# Mutations in a minibinder against flavin reductase

The target is flavin reductase from Hyphomicrobiales: MSRIAATVHVVTTDGPAGRHGATATSVVSLTDQPPTLVVCLNLSSRSHRIASQNGIVAVNALSADQEDIARAFSRSSGGAGDDRFAHGEWAPLITGAPTLAHALAVFDGRIVSEIVVGTHAAMVVQLEAVRFAKGPTDGLSYHRRRYRPYSGAAG

The starting binder is: SPDAAFTSRLKAGNLRVTIALDKDGDGLFIELAPGKNGKMFMVIFKLLGESVNKDSSPEDARRLMQEVRRIIKEFDPEAKIEIEEEVKN

Co-folded model of the target and the binder:
Amino acid sequence: MSRIAATVHVVTTDGPAGRHGATATSVVSLTDQPPTLVVCLNLSSRSHRIASQNGIVAVNALSADQEDIARAFSRSSGGAGDDRFAHGEWAPLITGAPTLAHALAVFDGRIVSEIVVGTHAAMVVQLEAVRFAKGPTDGLSYHRRRYRPYSGAAG
Amino acid sequence: SPDAAFTSRLKAGNLRVTIALDKDGDGLFIELAPGKNGKMFMVIFKLLGESVNKDSSPEDARRLMQEVRRIIKEFDPEAKIEIEEEVKN
């Protein structure tokens, strides 16, 4: 869990407000009663508005070889024909939120509450599915405006 | 996964667990009904997460799924558990 929490994530959603996704500003670790993830998004962001309206999200922890996906989803351009989802292979699991093939881990869930923390909403996501996929040994990290392989504790 | 060389699927009530391996021993998918037994989910989640980056064979996947079955039975001895396998050549 700690390796996944330190990794770059892409938060995705689909539903009545449309399909959208963005690199996440922070994802907090899973609790176990019930299985729950906390996703923090800026209150003023389009990502927060669309995710809140759809009520579902997937959290996609990227592997080290998915930097192109991280960059595509971190850009602010969102005009008609935005095809950031053309990067990577996406399919729904349970909720309908897009999930990324070959991601280090995927967490698929429903937003059950939100808590305002400063300029951000802490969205409480109750999980309906989790997927792990074997990939490079490292997750993708972001430090000092650079993407890097993340190698947690040895082995 | 449509490219899987081996797939094992477990059903127990609303719980779904899928272990799928391609030729290189890749792929793992968990489908869970949230709520009633979050402790069981976390035990299974931890077990599966610890297994995903190991070299795996269909025999390893079967062993892992039997561990999942054992965990389910510990939390609910009366659980009805179905396990199905598919092998593609």
């Amino acid at each position: 869990m700690s390796r996944i929490a330190a990794t770059v994530h892409v938060v995705t959603t689909d539903g009545p407000a449309g399909r959208h996704g963005a690199t996440a500003t922070s994802v907090v670790s899973l609790t176990d009663q019930p299985p729950t993830l906390v996703v923090c998004l800026n209150l003023s962001s389009r990502s927060h508005r669309i995710a809140s309206q759809n009520g579902i999200v997937a959290v996609n922890a990227l592997s080290a070889d998915q930097e192109d996906i991280a960059r595509a989803f971190s850009r602010s351009s969102g005009g008609a024909g935005d095809d950031r989802f053309a990067h990577g292979e996406w399919a729904p699991l349970i909720t309908g939120a897009p999930t990324l093939a070959h991601a280090l881990a995927v967490f698929d869930g429903r937003i059950v509450s939100e808590i305002v923390v400063g300029t951000h909403a802490a969205m409480v996501v109750q999980l309906e599915a989790v997927r792990f996929a074997k990939g490079p040994t490292d997750g993708l990290s972001y430090h000092r405006r650079r993407y890097r392989p993340y190698s947690g504790a040895a082995g | 996964s449509p490219d899987a060389a081996f797939t094992s699927r477990l059903k127990a009530g609303n719980l779904r667990v899928t272990i799928a391996l391609d030729k290189d021993g890749d792929g793992l998918f968990i489908e869970l009904a949230p709520g009633k037994n979050g402790k069981m989910f976390m035990v299974i989640f931890k077990l599966l997460g610890e297994s995903v980056n190991k070299d795996s064979s269909p025999e390893d996947a079967r062993r892992l799924m039997q561990e999942v079955r054992r965990i389910i039975k510990e939390f609910d001895p009366e659980a009805k558990i179905e396990i199905e396998e598919e092998v593609k050549n």

All structures and binding outcomes here are computed predictions, not experimental measurements.

## Trial 1: glycine 27 to valine, phenylalanine 45 to alanine

In the starting binder, loop residue Gly27 grazes target Phe132 and Lys134, while helix residue Phe45 packs against target Met1, Leu30, Phe107, Val130 and Phe132. The Val27/Ala45 variant looks like a far better binder in the prediction and becomes the baseline.

Val27 only brushes target Lys134, and Ala45 target Phe132. Binder Met42 loses target Leu30, but binder Asp26 gains a salt bridge to target Lys134, and binder Leu32 settles against target Val130 and Phe132. Removing the bulky ring may let the binder's strand seat better, though neither mutation is tested alone.

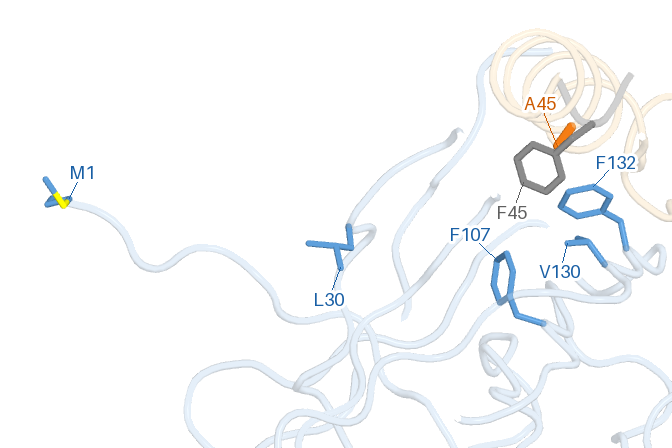
Phenylalanine 45 (gray) to alanine (orange), with target Met1, Leu30, Phe107, Val130 and Phe132 in blue. The close-ups each come from a single predicted structure, whose polar contacts are dashed; the text goes by what most predictions agree on, which may be fewer bonds.

## Trial 2: valine 27 to leucine, leucine 32 to phenylalanine

Binder Val27 brushes target Lys134. Strand residue Leu32 shares a backbone hydrogen bond with target Val130 and packs against target Val130 and Phe132. The Leu27/Phe32 variant is predicted to lose much of its affinity, so the baseline stands.

No reliable bound arrangement emerges. Crowding by either larger side chain is plausible, but there are no contacts to confirm it.

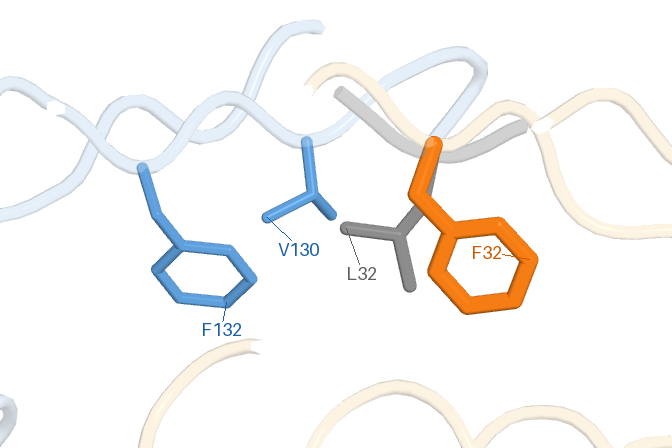
Leucine 32 to phenylalanine, with target Val130 and Phe132.

## Trial 3: glycine 38 to lysine

Gly38, in the binder's helix, lightly touches target Asp32, Gln33 and Pro35. For the Lys38 variant, predicted affinity falls relative to the baseline, and glycine stays.

The lysine rests against target Pro34 and Pro35. Binder Met42 also meets that Pro35, while binder Leu32 loses target Phe132. In this background, added bulk against the target loop may disturb the strand's fit.

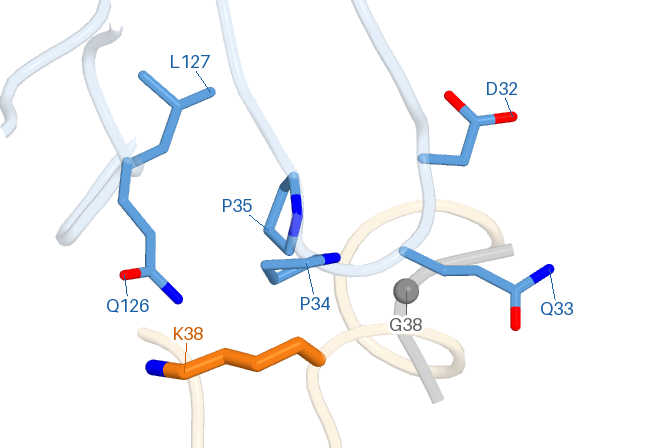
Glycine 38 to lysine, with target Asp32 through Pro35, Gln126 and Leu127.

## Trial 4: glutamate 31 to valine, phenylalanine 41 to threonine

On the binder's strand, Glu31 skims target Leu93, Val130 and Arg131; on its helix, Phe41 packs against target Pro35 and Val130. As modelled, the Val31/Thr41 variant looks like a far worse binder than the baseline and is dropped.

It cannot be placed on the target with confidence. Losing a hydrophobic ring, or a negative charge near the arginine, could be responsible.

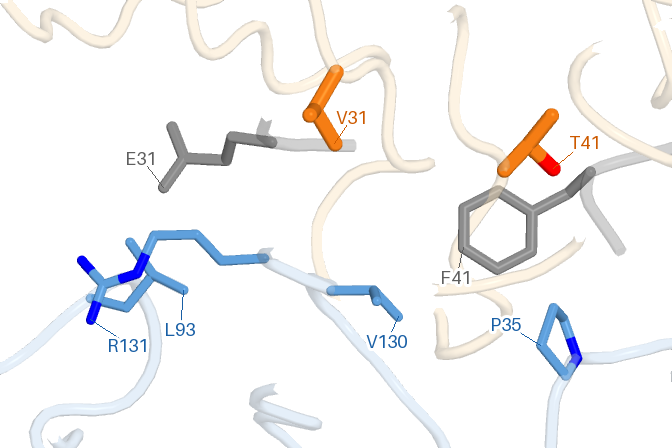
Phenylalanine 41 to threonine and glutamate 31 to valine, overlaid on the earlier design's pose, with target Pro35, Leu93, Val130 and Arg131.

## Trial 5: leucine 32 to aspartate, phenylalanine 41 to tyrosine

Binder Leu32 and Phe41 both cover target Val130, and reach target Phe132 and Pro35 respectively. The Asp32/Tyr41 variant loses predicted affinity heavily, leaving the baseline unchanged.

Its position on the target is uncertain. Burying a charge or a hydroxyl against nonpolar residues is probably costly, but the two effects cannot be separated.

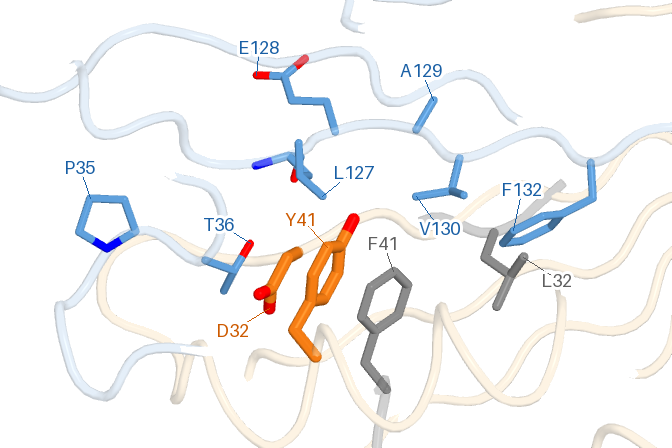
Phenylalanine 41 to tyrosine and leucine 32 to aspartate, with target residues including Pro35, Val130 and Phe132.

## Trial 6: phenylalanine 29 to tyrosine, methionine 42 to glycine

The binder's strand residue Phe29 lies against target Arg131, and its helix residue Met42 against target Asp32. For the Tyr29/Gly42 variant, computed affinity rises, making it the baseline.

Tyr29 keeps the arginine contact, while Gly42 hardly reaches target Asp32 and Pro35. Binder Glu31, Ala33 and Phe41 gain packing against target Arg131, Ile94 and Leu127 respectively, although some contacts with target Val130, Phe132 and Lys134 lapse. Less bulk at position 42 may let the helix resettle, but the tyrosine could also contribute.

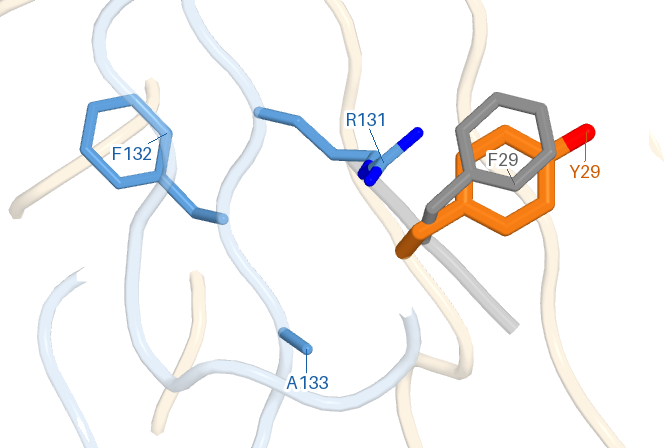
Phenylalanine 29 to tyrosine, with target Arg131, Phe132 and Ala133.

## Trial 7: alanine 33 to lysine, asparagine 37 to aspartate

Binder Ala33 touches target Ile94. Asn37, in a binder loop, packs against target Gln126 and hydrogen bonds to the backbone of target Leu127. The Lys33/Asp37 variant looks far weaker than the baseline in the prediction and is set aside.

Lys33 still meets target Ile94, but Asp37 holds no lasting contact. Aspartate cannot donate a hydrogen bond as asparagine can, which may explain the loss, though the lysine may share the blame.

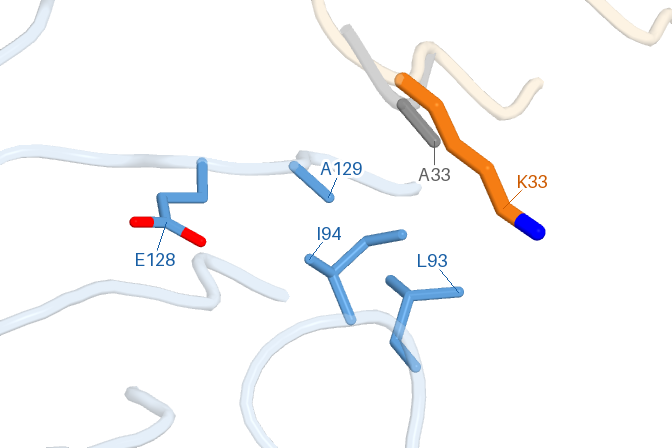
Alanine 33 to lysine, with target Leu93, Ile94, Glu128 and Ala129.

## Trial 8: glutamate 31 to asparagine

Binder Glu31 now packs against target Leu93 and Arg131, forming a salt bridge with the latter. The Asn31 variant is predicted to lose a great deal of affinity, so glutamate stays.

Shorter and neutral, asparagine keeps only the packing against the arginine. This single mutation suggests that glutamate's charge and reach matter here.

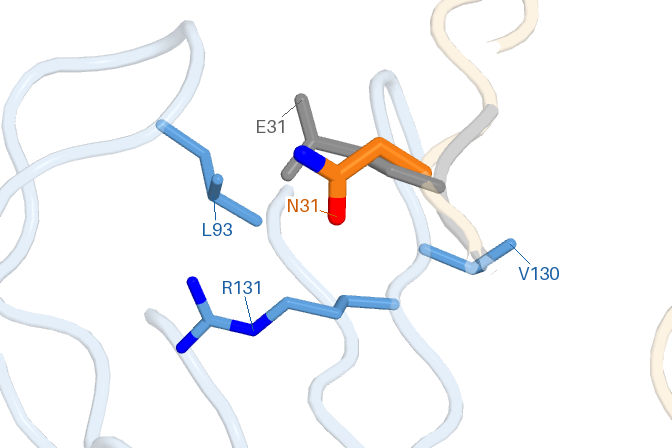
Glutamate 31 to asparagine, with target Leu93, Val130 and Arg131.

## Trial 9: proline 34 to glycine

The binder's Pro34, in the loop just past the strand, rests on target Glu128. For the Gly34 variant, predicted affinity rises, and it becomes the baseline.

Gly34 forms a backbone hydrogen bond with target Glu128, while binder Ala33 loses target Ile94. Proline lacks an amide hydrogen, so glycine probably helps by supplying one and extending the pairing between strands.

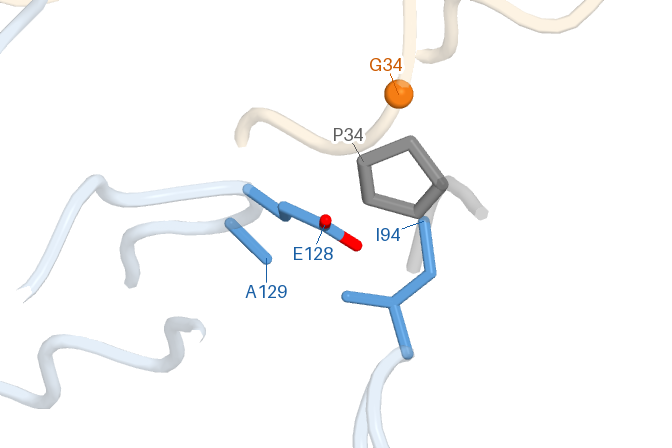
Proline 34 to glycine, with target Ile94, Glu128 and Ala129.

## Trial 10: aspartate 22 to glutamate, aspartate 26 to serine

Of these binder loop residues, Asp22 has no consistent target contact, and Asp26 forms a salt bridge with target Lys134. The Glu22/Ser26 variant is expected to keep roughly the same affinity and is not carried forward.

Glu22 remains unengaged, and Ser26 only grazes the lysine. The salt bridge seems to add little, perhaps because water competes for it.

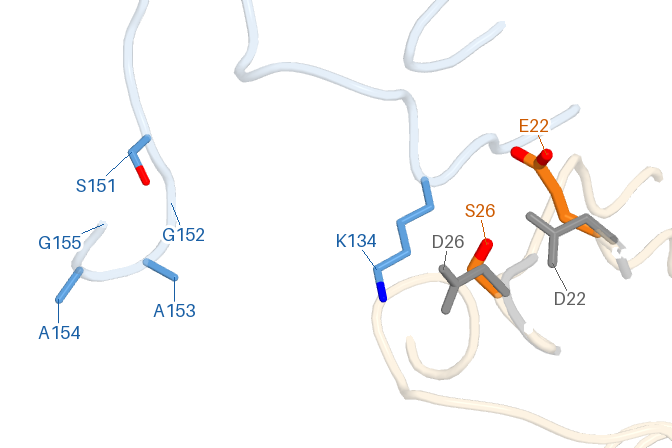
Aspartate 26 to serine and aspartate 22 to glutamate, with target Lys134 and Ser151 through Gly155.

## Trial 11: tyrosine 29 to valine

Binder Tyr29 lies against target Arg131. As modelled, the Val29 variant looks like neither a better nor a worse binder than the baseline, which stands.

Valine keeps that contact, and binder Val27 gains a backbone hydrogen bond with target Lys134. An aromatic ring appears unnecessary here.

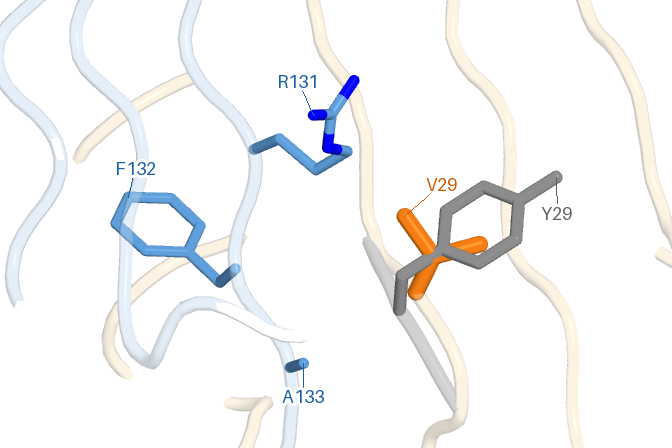
Tyrosine 29 to valine, with target Arg131, Phe132 and Ala133.

## Trial 12: leucine 32 to tryptophan, phenylalanine 41 to isoleucine

Binder Leu32 packs and hydrogen bonds with target Val130, while Phe41 spans target Pro35 and Leu127 through Val130. For the Trp32/Ile41 variant, computed affinity falls, and the baseline holds.

The binder shifts, bringing its Val27 against target Lys134. Trp32 keeps the backbone bond and takes over the patch Phe41 covered, leaving Ile41 only target Pro35. Tryptophan may be an imperfect substitute for a ring presented from the helix.

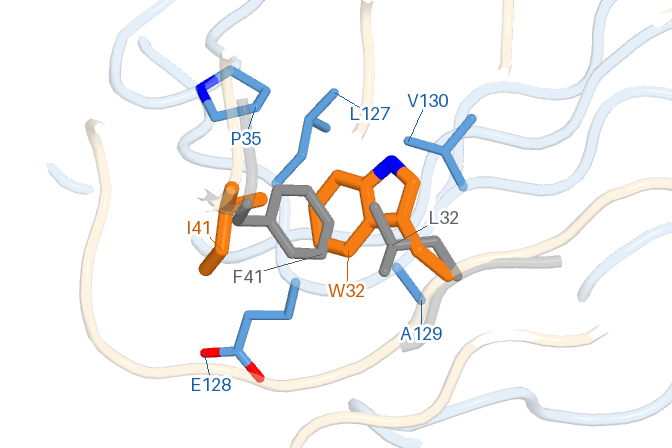
Leucine 32 to tryptophan and phenylalanine 41 to isoleucine, with target Pro35 and Leu127 through Val130.

## Trial 13: aspartate 26 to asparagine, tyrosine 29 to leucine

Binder Asp26 pairs with target Lys134, and Tyr29 touches target Arg131. The Asn26/Leu29 variant looks about equal to the baseline in the prediction and does not replace it.

Asn26 loses the salt bridge, Leu29 keeps the arginine contact, and binder Val27 again bonds to the backbone of target Lys134. Both positions seem tolerant, although that bond may offset a loss.

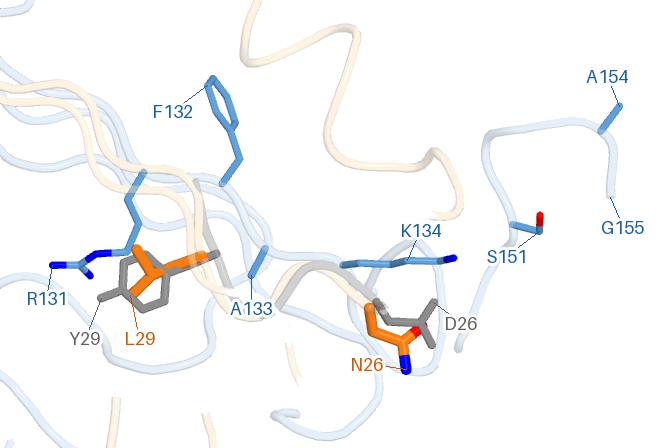
Tyrosine 29 to leucine and aspartate 26 to asparagine, with target residues including Arg131 through Lys134.

## Trial 14: glycine 42 to isoleucine

Binder Gly42 makes only glancing contact with target Asp32 and Pro35. The Ile42 variant is predicted to lose affinity, so glycine stays.

Isoleucine packs against both residues, but more contact need not be better. A bulky nonpolar group probably crowds the loop or shields the aspartate from water, consistent with the result when methionine is removed in trial 6.

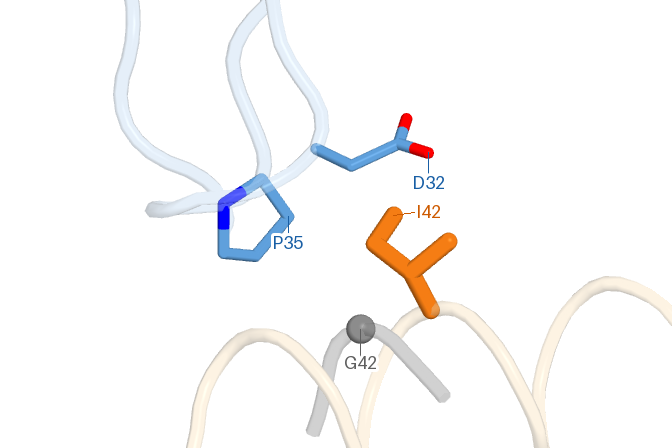
Glycine 42 to isoleucine, with target Asp32 and Pro35.

## Trial 15: tyrosine 29 to phenylalanine, glycine 38 to lysine

Binder Tyr29 rests on target Arg131, and Gly38 skims target Pro34 and Pro35. For the Phe29/Lys38 variant, predicted affinity rises above the baseline, and both mutations are kept.

Phe29 retains the arginine contact. Lys38 packs against target Pro34 and Gln126 and hydrogen bonds to the glutamine, a bond absent in trial 3. The intervening glycines at binder positions 34 and 42 may let the same lysine sit differently, although the change at 29 could also contribute.

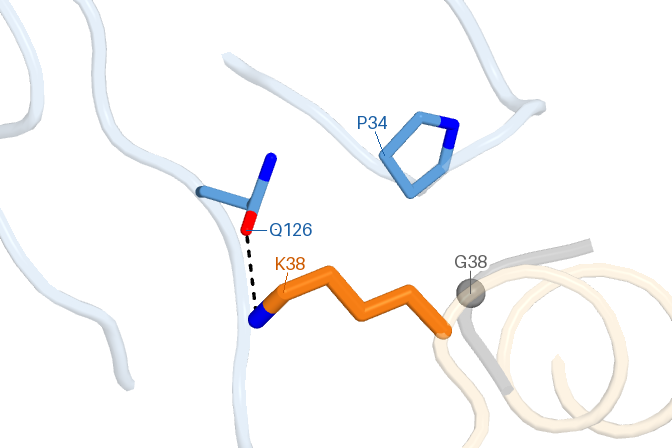
Glycine 38 to lysine, with target Pro34 and Gln126.

## What this target wants from a binder

The best design overall comes from trial 15: SPDAAFTSRLKAGNLRVTIALDKDGDVLFIELAGGKNKKMFGVIAKLLGESVNKDSSPEDARRLMQEVRRIIKEFDPEAKIEIEEEVKN

It differs from the start by Val27, Gly34, Lys38, Gly42 and Ala45, and is predicted to bind far better, with a confidently modelled interface.

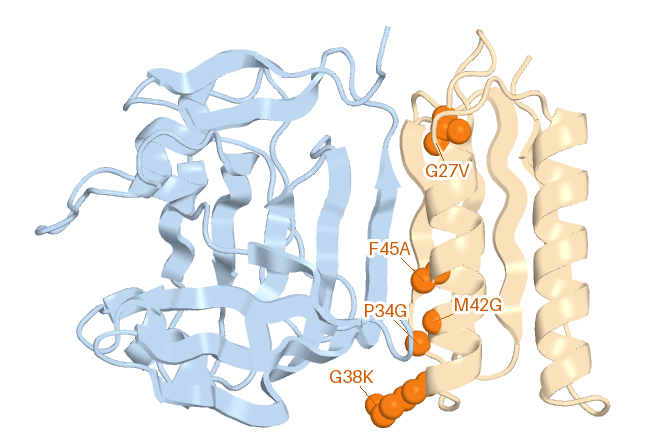
The final complex, with the target pale blue, the binder pale orange and side chains that differ from the start as orange spheres.

The predictions favor pairing along the target's strand, with binder Ile30, Leu32 and Gly34 making backbone hydrogen bonds to target Phe132, Val130 and Glu128 respectively. On the binder's strand, they favor glutamate at 31 for target Arg131 and a medium-sized nonpolar side chain at 32. Position 29 accepts aromatic or aliphatic residues, and the salt bridge from loop position 26 appears dispensable.

On the helix, they favor phenylalanine at 41 over target Pro35 and Leu127 through Val130, small residues at 42 and 45, and lysine at 38 when it can reach target Gln126. Binder Leu48 and Val52 cover target Phe132, and binder Asp55 pairs with target Lys134, though none of these is varied.

The predictions argue against proline at binder position 34, bulk at 42 and removing the charge at 31. Less certainly, because the mutations come in pairs, they disfavor charged or aromatic residues at 32, aspartate at 37 and replacing Phe41.